The target is a PAS domain-containing protein from Photorhabdus, and the binder is a 94-residue minibinder. The structures and the binding effects described here are all computed: each judgement comes from a modelled complex and the scores of its interface, not from an experiment.

Target sequence: MSQITPQLTNMWDKSHDSWFVKDKNLRFIYANKVFIRLGKLPENFDVIGYTAKELPTPFNYLANFFEKHDRKVLQSMQRISSIGADLQSNGQQLKPYFCEKYPLMDEDNQCIGVICRIKEISHFSIHNYIKHSPSIPNRFRVAARRQVNESPGA

Starting design: DSVFIPIDVDQEDENTLLVRVPFRVDSKDEDEIQERVDLVRNFVERHIGPIDEIKREPPPDGDPDAYVIIITLRLRYANEAERQAILDRIFSLS

Folding the sequences together gives this model.
């Protein structure tokens, strides 16, 4: 399994946004603490090696929906955006989420996985947010891999 | 108490966007189920557009006390400008 650079994981570990990474088999290889909380996963659960359907989360019924977007990124090698929201039972409050997925590239320009960012956006258009976030990359790149340190995908 | 609603947008054919909104209801009580469906239905109709179909399916984990509801919209357009207007509406959440 290719490894993500420490520079990226250090940045994501400090982020207020949810970040996770899947390999080509759509198995998790990284997730930050924000993702663990957002996914309502058990405390100290290690996501590495699981698929979305296998996670002990109330959202695992959405695995096919999420994986459809993951596969589009792997096929197209382009950034893909999606949207969702928490709708309060009283109908008064809406908490929107913006999800963006990026191809993860190795040094040989091969797509080896998918990176996802989930950002809570409140009270303004996501269109305006994208317009004002100029540092968002179209793809991410790992360091060179001379040896393979992969677990067999289950 | 809230309902998470992902909004899945796909291209069904050259003039139709397929939009699906799946959500889970953890109840066997028909009145509670309908209340949740009405909440999401009203949001979808107001924010996205006219609904084509609402289906109720068992959840993939097999929980007998839960259902997955899938709201489907087929939003037709005549040209690229109309298509982009639909997408802008969906992505604005306003």
């Amino acid at each position: 399994m290719s490894q993500i650079t420490p520079q990226l994981t250090n940045m994501w570990d400090k982020s207020h946004d949810s970040w996770f990474v899947k390999d080509k088999n759509l198995r998790f290889i990284y997730a930050n603490k924000v993702f663990i909380r957002l996914g309502k996963l058990p405390e100290n659960f290690d996501v590495i090696g699981y698929t979305a359907k296998e996670l002990p989360t109330p959202f695992n019924y959405l695995a096919n929906f999420f994986e459809k977007h993951d596969r589009k990124v792997l096929q197209s090698m382009q950034r893909i955006s999606s949207i969702g929201a928490d709708l309060q039972s009283n109908g008064q409050q809406l908490k929107p989420y913006f999800c963006e997925k990026y191809p993860l590239m190795d040094e040989d320009n091969q797509c080896i996985g998918v990176i996802c960012r989930i950002k809570e956006i409140s009270h303004f258009s996501i269109h305006n947010y994208i317009k004002h976030s100029p540092s968002i990359p179209n793809r991410f790149r790992v360091a060179a891999r001379r040896q393979v340190n992969e677990s067999p995908g289950a | 108490d809230s309902v998470f609603i992902p909004i899945d947008v796909d291209q069904e054919d050259e003039n139709t966007l397929l939009v699906r909104v799946p959500f889970r209801v953890d109840s066997k009580d028909e009145d509670e189920i309908q209340e949740r469906v009405d909440l999401v239905r009203n949001f979808v109709e107001r924010h996205i557009g006219p609904i084509d179909e609402i289906k109720r399916e068992p959840p993939p984990d097999g929980d007998p006390d839960a259902y997955v509801i899938i709201i489907t919209l087929r939003l037709r357009y005549a040209n690229e400008a109309e298509r982009q207007a639909i997408l802008d509406r969906i992505f604005s959440l306003s």

In the starting model, the binder's first strand lies along a target strand. Val3, Ile5 and Ile7 pair backbone to backbone with target Leu87, Ala85 and Ile83. Between them, Phe4 and Pro6 face the target's helical side, around Leu62 and Phe65. Asp8 and Asp10 form salt bridges with target lysines 68 and 72. Binder Arg24 and Pro60 cover target Tyr61, while helix residues Leu39, Phe43 and Phe91 rest on the target's strands. The starting design is the first parent, and any variant predicted to beat the parent replaces it.

## Trial 1: positions 24, 36 and 90

The mutations are arginine 24 to glutamine, arginine 36 to alanine and isoleucine 90 to valine. Strand residue Arg24 packs against target Tyr61 and bonds to it through its backbone. Helix residues Arg36 and Ile90 only graze Ser89 and Ile83. If this triple variant is tested, it should come out far behind the parent, which is kept. The model finds no reliable placement for the variant, so contacts cannot explain the result.

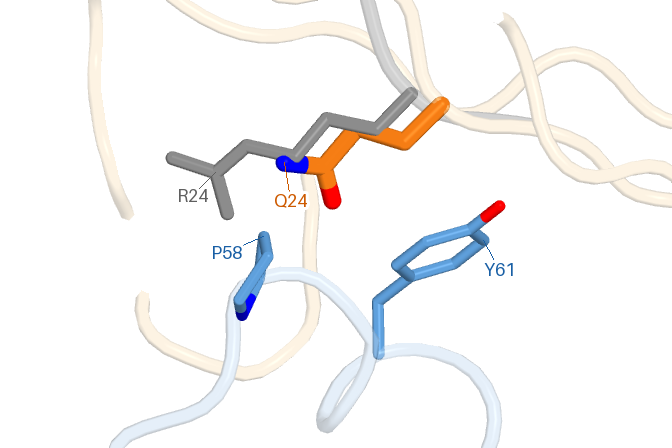
Close-up of arginine 24 to glutamine near target Pro58 and Tyr61, with the old side chain gray, the new one orange and the target's residues blue. Only one of the repeated predictions is pictured each time, with dashes for its possible hydrogen bonds; the description keeps to bonds found in a majority of the models.

## Trial 2: positions 6 and 91

The mutations are proline 6 to phenylalanine, in the first strand, and phenylalanine 91 to leucine, in the last helix. Pro6 packs on target Leu62 and Phe65; Phe91 covers Ser81, Ser82, Ile83 and Phe98. For this pair, binding is predicted to improve over the parent, and the variant becomes the new parent. Phe6 now also reaches Phe66 and Gly84, and Leu91 sits among Ile83, Leu94 and Ile126. The larger aromatic at position 6 probably helps, though the pose shifts and the two effects are not separated.

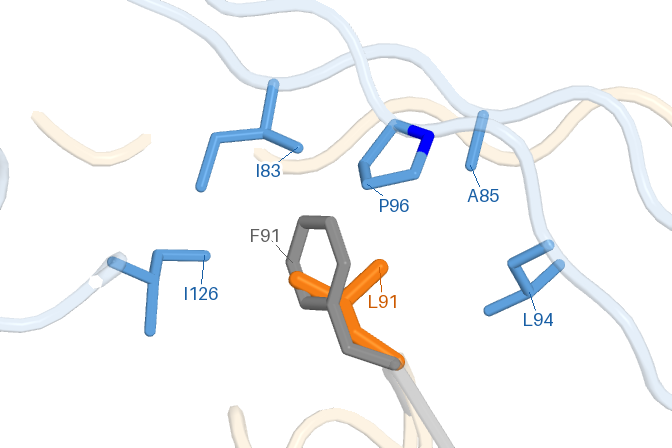
Close-up of phenylalanine 91 to leucine near target Ile83, Ala85, Leu94, Pro96 and Ile126.

## Trial 3: positions 1, 10 and 84

The mutations are aspartate 1 to threonine, aspartate 10 to glutamate and glutamine 84 to arginine. Asp1 grazes target Leu87 and Ser89, Asp10 hydrogen-bonds to Ser81, and helix residue Gln84 hydrogen-bonds to His127. Relative to the parent, the three together are predicted to weaken the association with the target, so the parent stays. Thr1 gains backbone bonds to Ser89 and Glu10 gains salt bridges with Lys68 and Lys72, but Arg84 loses His127. That loss may contribute; the gains evidently do not compensate.

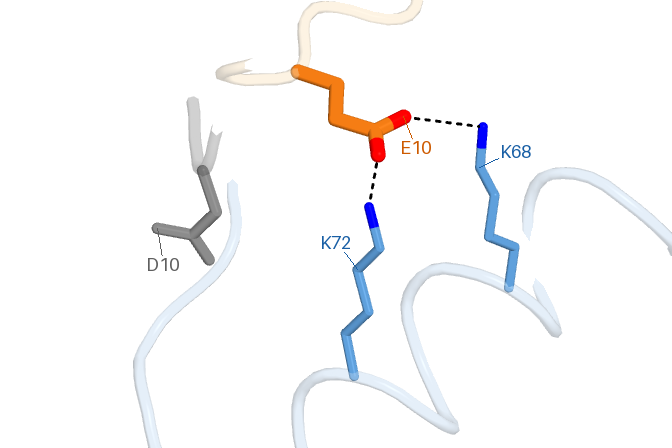
Close-up of aspartate 10 to glutamate near target Lys68 and Lys72.

## Trial 4: positions 4, 5 and 84

The mutations are phenylalanine 4 to tyrosine, isoleucine 5 to lysine and glutamine 84 to leucine. Phe4 packs on target Leu62, Ala85 and Asp86, Ile5 pairs with Ala85, and Gln84 bonds to His127. After these changes, the binder is expected to hold the target more loosely than the parent does, and the parent is kept. Tyr4 now meets Leu87, Lys5 pairs with Leu87 instead of Ala85, and Leu84 touches nothing steadily. The first strand appears to slip along its partner, perhaps because a charged lysine suits this nonpolar stretch poorly.

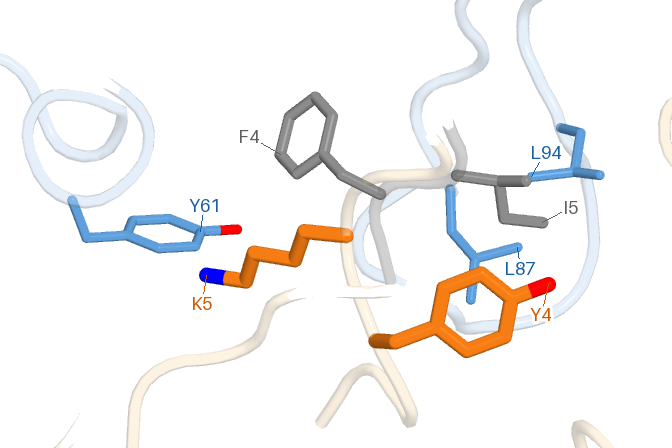
Close-up of phenylalanine 4 to tyrosine and isoleucine 5 to lysine near target Tyr61, Leu87 and Leu94.

## Trial 5: positions 1, 3 and 93

The mutations are aspartate 1 to asparagine, valine 3 to isoleucine and leucine 93 to isoleucine. Asp1 grazes target Leu87 and Ser89, Val3 pairs with Leu87 through its backbone, and Leu93, near the chain's end, has no steady contact. Where these three are made, the predicted affinity climbs, and the variant becomes the parent. Ile3 keeps its pairing and adds side-chain packing on Leu87, a likely benefit of its slightly larger nonpolar side chain. Asn1 and Ile93 make little contact.

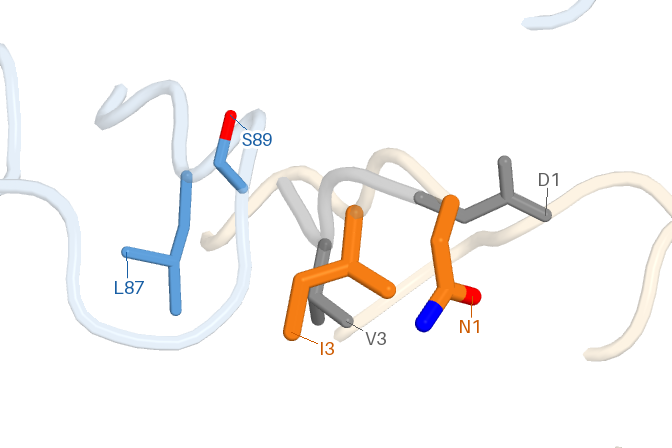
Close-up of valine 3 to isoleucine and aspartate 1 to asparagine near target Leu87 and Ser89.

## Trial 6: positions 68 and 87

The mutations are valine 68 to tyrosine, on the fourth strand, and leucine 87 to tryptophan, on the last helix. Val68 packs on target Tyr61; Leu87 grazes Ile83. For this variant, the interface is predicted to bind far worse, and the parent stays. Tyr68 gains contact with Phe65 and a side-chain hydrogen bond to the backbone of Tyr61, but Trp87 loses its contact. The pose shifts and Ile3 leaves Leu87, possibly because the added bulk is hard to fit.

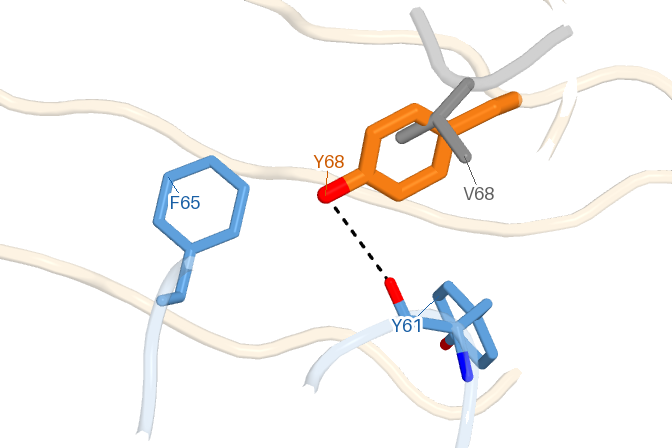
Close-up of valine 68 to tyrosine near target Tyr61 and Phe65.

## Trial 7: positions 83, 88 and 93

The mutations are arginine 83 to isoleucine, aspartate 88 to glutamate and isoleucine 93 to glutamate. Arg83 has no steady contact, Asp88 grazes target Ile126 and His127, and Ile93 grazes Gln93 and Leu94. If tested, this variant should come out behind the parent, which is retained. Ile83 now packs on Ile136 and Glu88 on Ile130, while Glu93 still only brushes Leu94. These gains accompany a shifted pose in which Ile3 no longer packs on Leu87, a plausible cost.

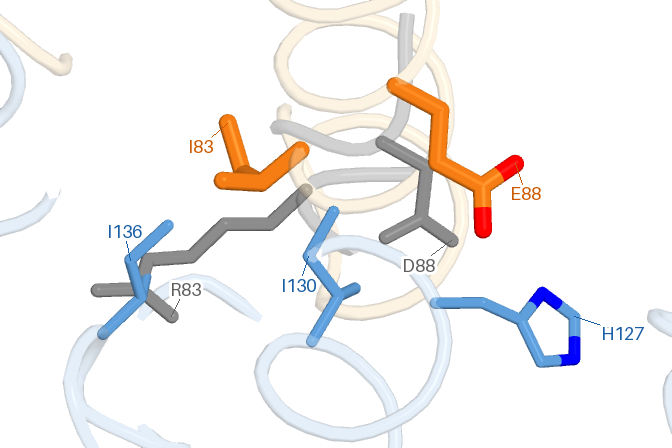
Close-up of aspartate 88 to glutamate and arginine 83 to isoleucine near target His127, Ile130 and Ile136.

## Trial 8: positions 7, 10 and 60

The mutations are isoleucine 7 to leucine, aspartate 10 to glutamate and proline 60 to asparagine. Ile7 pairs with and packs on target Ile83. Asp10 holds Arg79 and Ser81, and loop residue Pro60 covers Lys53, Tyr61, Ala63 and Asn64. With all three in place, binding is predicted to deteriorate sharply versus the parent, which stays. Leu7 merely grazes Ile83, Glu10 switches to Lys68, and Asn60 keeps only Lys53 while bonding to the backbone of target Asn60. The lost strand pairing at position 7 is a likely contributor.

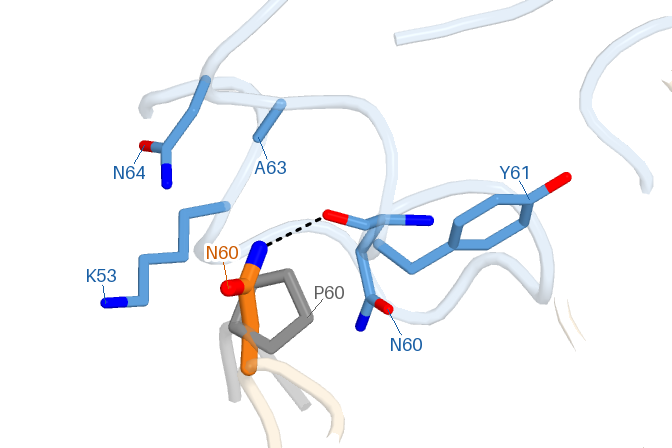
Close-up of proline 60 to asparagine near target Lys53, Asn60, Tyr61, Ala63 and Asn64.

## Trial 9: positions 10, 70 and 94

The mutations are aspartate 10 to asparagine, isoleucine 70 to phenylalanine and serine 94 to aspartate. Asp10 holds target Arg79 and Ser81, Ile70 packs on Phe65, and Ser94 grazes Gln92 and Gln93. Relative to the parent, this combination is predicted to weaken the association, and the parent is kept. Asn10 hydrogen-bonds to Lys68 and Lys72, Phe70 stays on Phe65, and Asp94 grazes Leu94 and Ser125. Neutral asparagine cannot replace the salt bridge to Arg79, which may matter here.

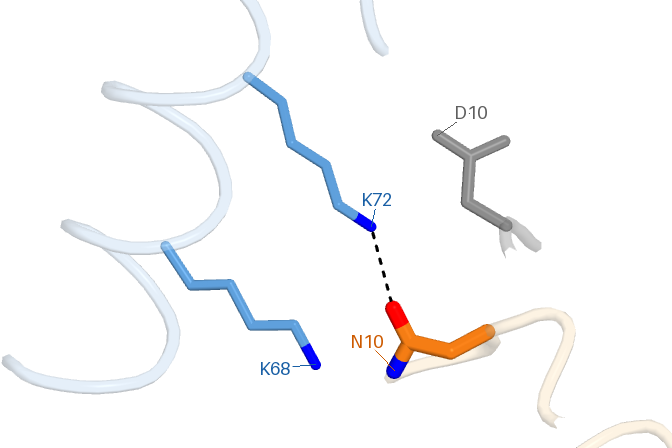
Close-up of aspartate 10 to asparagine near target Lys68 and Lys72.

## Trial 10: positions 5 and 10

The mutations are isoleucine 5 to glutamine and aspartate 10 to tyrosine. Ile5 pairs with target Ala85, and Asp10 holds Arg79 and Ser81. After both changes, the binder is expected to grip the target more loosely than the parent, which remains. Gln5 pairs with Leu87 instead, Tyr10 packs on Ile80 and Ser82, and Ile3 loses Leu87 altogether. Polar glutamine may favor this shifted strand pairing, but position 10 changes too.

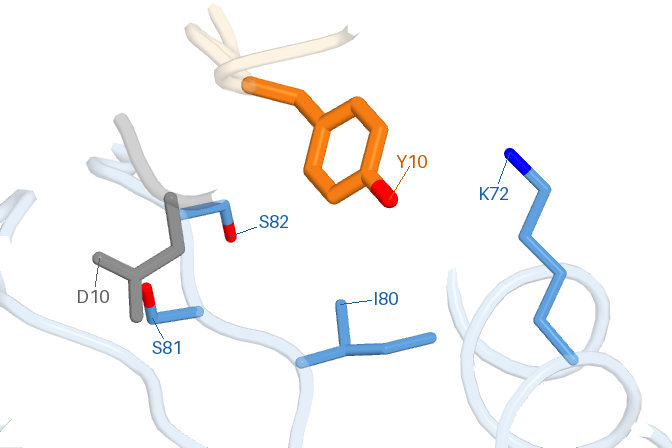
Close-up of aspartate 10 to tyrosine near target Lys72, Ile80, Ser81 and Ser82.

## Trial 11: positions 4, 60 and 80

The mutations are phenylalanine 4 to valine, proline 60 to valine and glutamate 80 to isoleucine. Phe4 packs on target Leu62, Gly84, Ala85 and Asp86, Pro60 covers Lys53, Tyr61, Ala63 and Asn64, and Glu80 touches nothing steadily. Where these are made, the predicted affinity slips badly, and the parent stays. Val4 only grazes Tyr61 and Ala85, Val60 retains Tyr61 alone, and Ile80 still makes no contact. Valine is probably too small to fill phenylalanine's place.

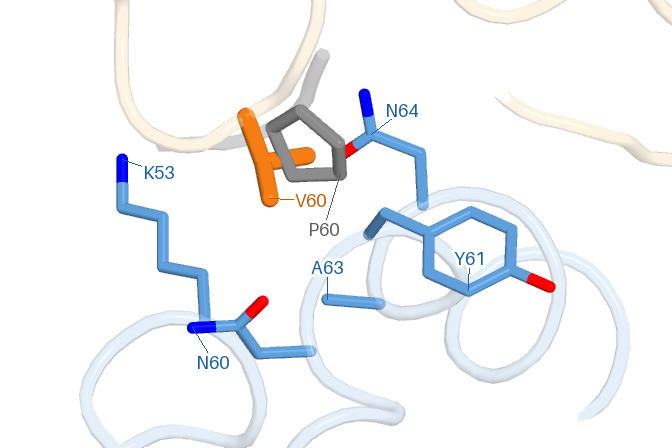
Close-up of proline 60 to valine near target Lys53, Asn60, Tyr61, Ala63 and Asn64.

## Trial 12: positions 3 and 5

The mutations are isoleucine 3 to phenylalanine and isoleucine 5 to tryptophan. Both old residues pair with the target strand, at Leu87 and Ala85, and Ile3 also packs on Leu87. For this variant, the interface is predicted to bind far worse, so the parent is kept. Phe3 still packs on Leu87 and Trp5 packs on Leu87 and Leu94, but both backbone pairings vanish, as does Ile7's with Ile83. The bulky aromatics may be too large for close strand pairing.

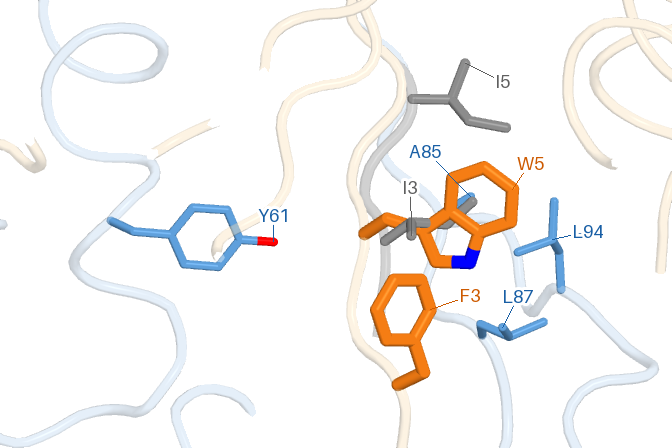
Close-up of isoleucine 5 to tryptophan and isoleucine 3 to phenylalanine near target Tyr61, Ala85, Leu87 and Leu94.

## Trial 13: positions 2, 8 and 84

The mutations are serine 2 to tyrosine, aspartate 8 to threonine and glutamine 84 to phenylalanine. Ser2 grazes target Asp86, Leu87 and Gln88, Asp8 hydrogen-bonds to His69, and Gln84 grazes His127. If tested, this variant should come out far behind the parent, which stays. Tyr2 packs on Lys40, Pro58 and Phe59, Thr8 swaps His69 for Ser82, and Phe84 packs on His127. Meanwhile Phe4 leaves Gly84 and Ala85, so the new contacts may come at the expense of better ones.

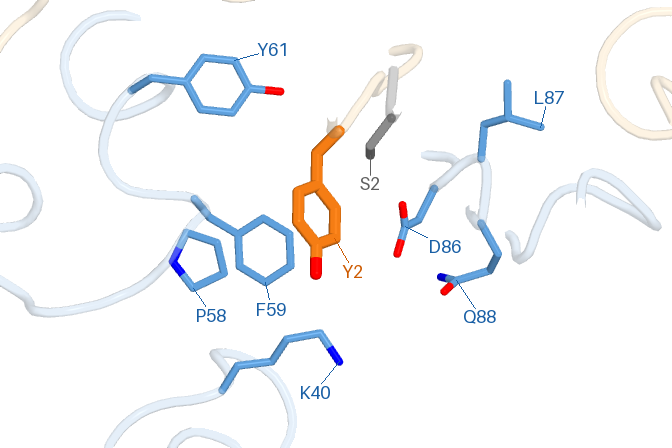
Close-up of serine 2 to tyrosine near target Lys40, Pro58, Phe59, Tyr61, Asp86, Leu87 and Gln88.

## Trial 14: positions 2, 10 and 20

The mutations are serine 2 to aspartate, aspartate 10 to glutamine and arginine 20 to leucine. Ser2 grazes target Leu87 and its neighbors, Asp10 holds Arg79 and Ser81, and Arg20 packs on Phe65 close to the like-charged Lys68. Together, these are predicted to make binding much worse than the parent's, and the parent remains. Asp2 bonds to Ser89, Gln10 moves to His69, and Leu20 keeps Phe65. Removing the like charge does not rescue the variant; Ile3's lost pairing with Leu87 may weigh more.

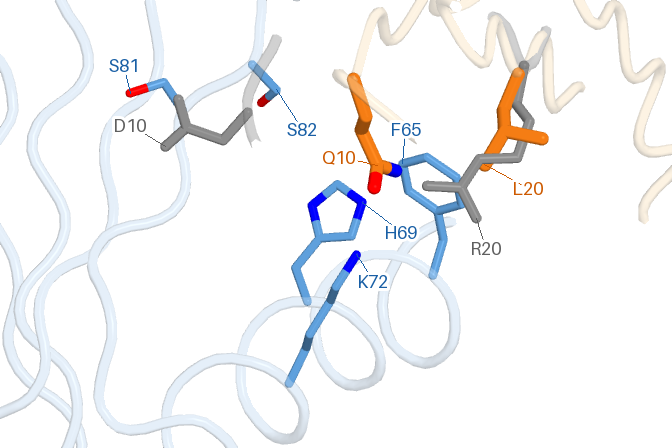
Close-up of aspartate 10 to glutamine and arginine 20 to leucine near target Phe65, His69, Lys72, Ser81 and Ser82.

## Trial 15: positions 4, 6 and 20

The mutations are phenylalanine 4 to asparagine, phenylalanine 6 to tyrosine and arginine 20 to histidine. Phe4 packs on target Leu62, Gly84, Ala85 and Asp86, Phe6 on Phe65, His69 and Ser82, and Arg20 on Phe65. Relative to the parent, the trio is predicted to weaken the association, so the parent stays. Asn4 hydrogen-bonds to Tyr61, Tyr6 packs on Phe66, and His20 keeps Phe65. One polar bond probably does not repay the nonpolar packing lost at position 4.

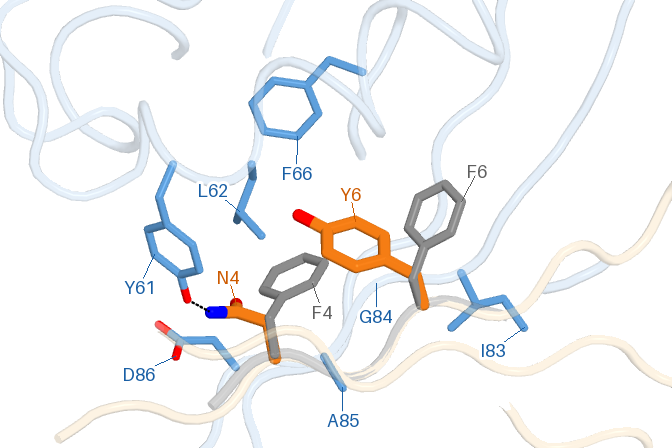
Close-up of phenylalanine 6 to tyrosine and phenylalanine 4 to asparagine near target Tyr61, Leu62, Phe66, Ile83, Gly84, Ala85 and Asp86.

## Trial 16: positions 9, 22 and 45

The mutations are valine 9 to proline, proline 22 to alanine and glutamate 45 to arginine. Val9, ending the first strand, packs on target Ser81, Ser82 and Ile83; Pro22 packs on Leu62 and Phe65; helix residue Glu45 has no steady contact. After these changes, the binder is expected to hold the target more tightly than the parent does, and it becomes the parent. Ala22 keeps Phe65 and gains a backbone hydrogen bond to Tyr61, a plausible help. Pro9 and Arg45 touch nothing steadily, and Asp10 loses its bonds to Arg79 and Ser81, so the contacts explain the gain only in part.

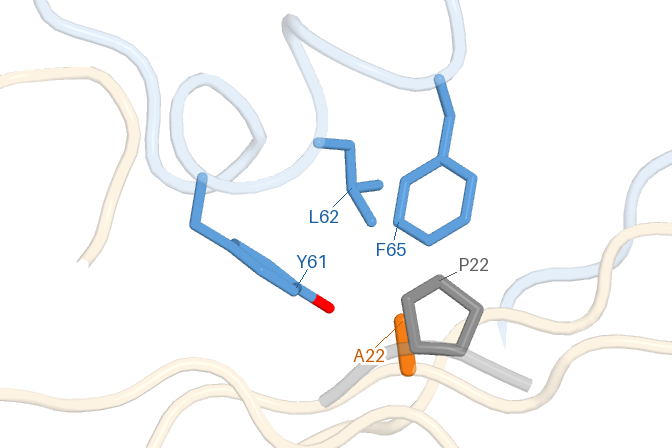
Close-up of proline 22 to alanine near target Tyr61, Leu62 and Phe65.

## Trial 17: positions 22, 43 and 91

The mutations are alanine 22 to lysine, phenylalanine 43 to valine and leucine 91 to alanine. Ala22 bonds to target Tyr61 through its backbone and packs on Phe65, Phe43 packs on Leu87, and Leu91 on Ile83 and Ile126. Where these are made, the predicted affinity slips far below the parent's, and the parent is kept. Lys22 keeps its contacts and adds Leu62, but Val43 loses Leu87 and Ala91 trades its two isoleucines for His123. The smaller side chains probably leave nonpolar surface uncovered.

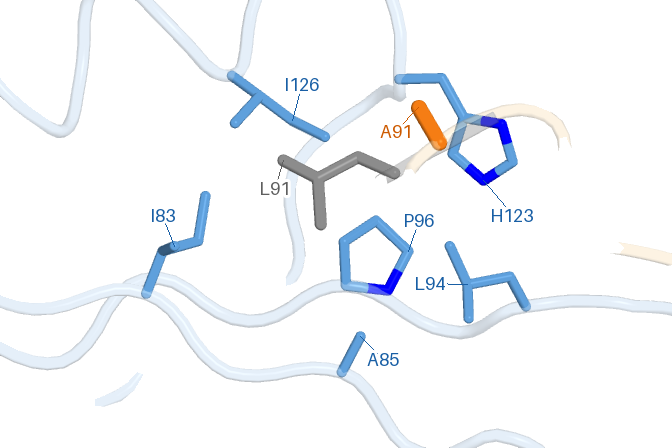
Close-up of leucine 91 to alanine near target Ile83, Ala85, Leu94, Pro96, His123 and Ile126.

## The final design

The best design is the parent set in trial 16, predicted to bind far better than the starting design. It carries Asn1, Ile3, Phe6, Pro9, Ala22, Arg45, Leu91 and Ile93.

Final design: NSIFIFIDPDQEDENTLLVRVAFRVDSKDEDEIQERVDLVRNFVRRHIGPIDEIKREPPPDGDPDAYVIIITLRLRYANEAERQAILDRILSIS

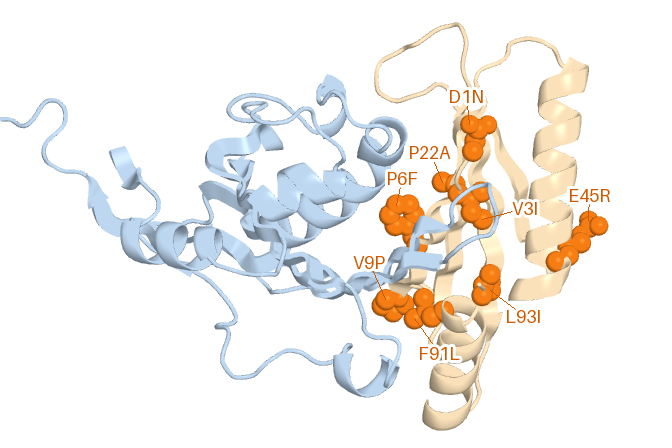
The whole final complex, with the target pale blue, the binder pale orange and the side chains that differ from the start shown as orange spheres.

## What this target wants from a binder

The predictions favor a first strand that pairs cleanly with target Ile83, Ala85 and Leu87. Isoleucine serves at positions 3, 5 and 7; every variant with a charged, polar or large aromatic residue at 3 or 5, or leucine at 7, fares worse. Between them, positions 4 and 6 want phenylalanine against the surface around Leu62 and Phe65. Tyrosine, valine and asparagine at 4, and tyrosine at 6, all appear in weaker variants.

Around target Tyr61, the predictions favor keeping Arg24, Pro60 and Val68, with a small alanine at 22. On the helices, Phe43 and Leu91 supply nonpolar cover for Leu87, Ile83 and Ile126, and trimming them together looks costly. Gln84, beside His127, is best left alone: arginine, leucine and phenylalanine there all accompany losses.

Polar positions are less clear. Every replacement of Asp10 coincides with weaker predicted binding, yet the final design improves while losing that residue's bonds to Arg79 and Ser81. Arg20 sits near like-charged Lys68, but neither variant that replaces it does better. Most mutations were tried in groups, so these are leanings rather than isolated effects. The broadest caution is against trading strand pairing or nonpolar packing for a new polar contact or extra bulk at the edge.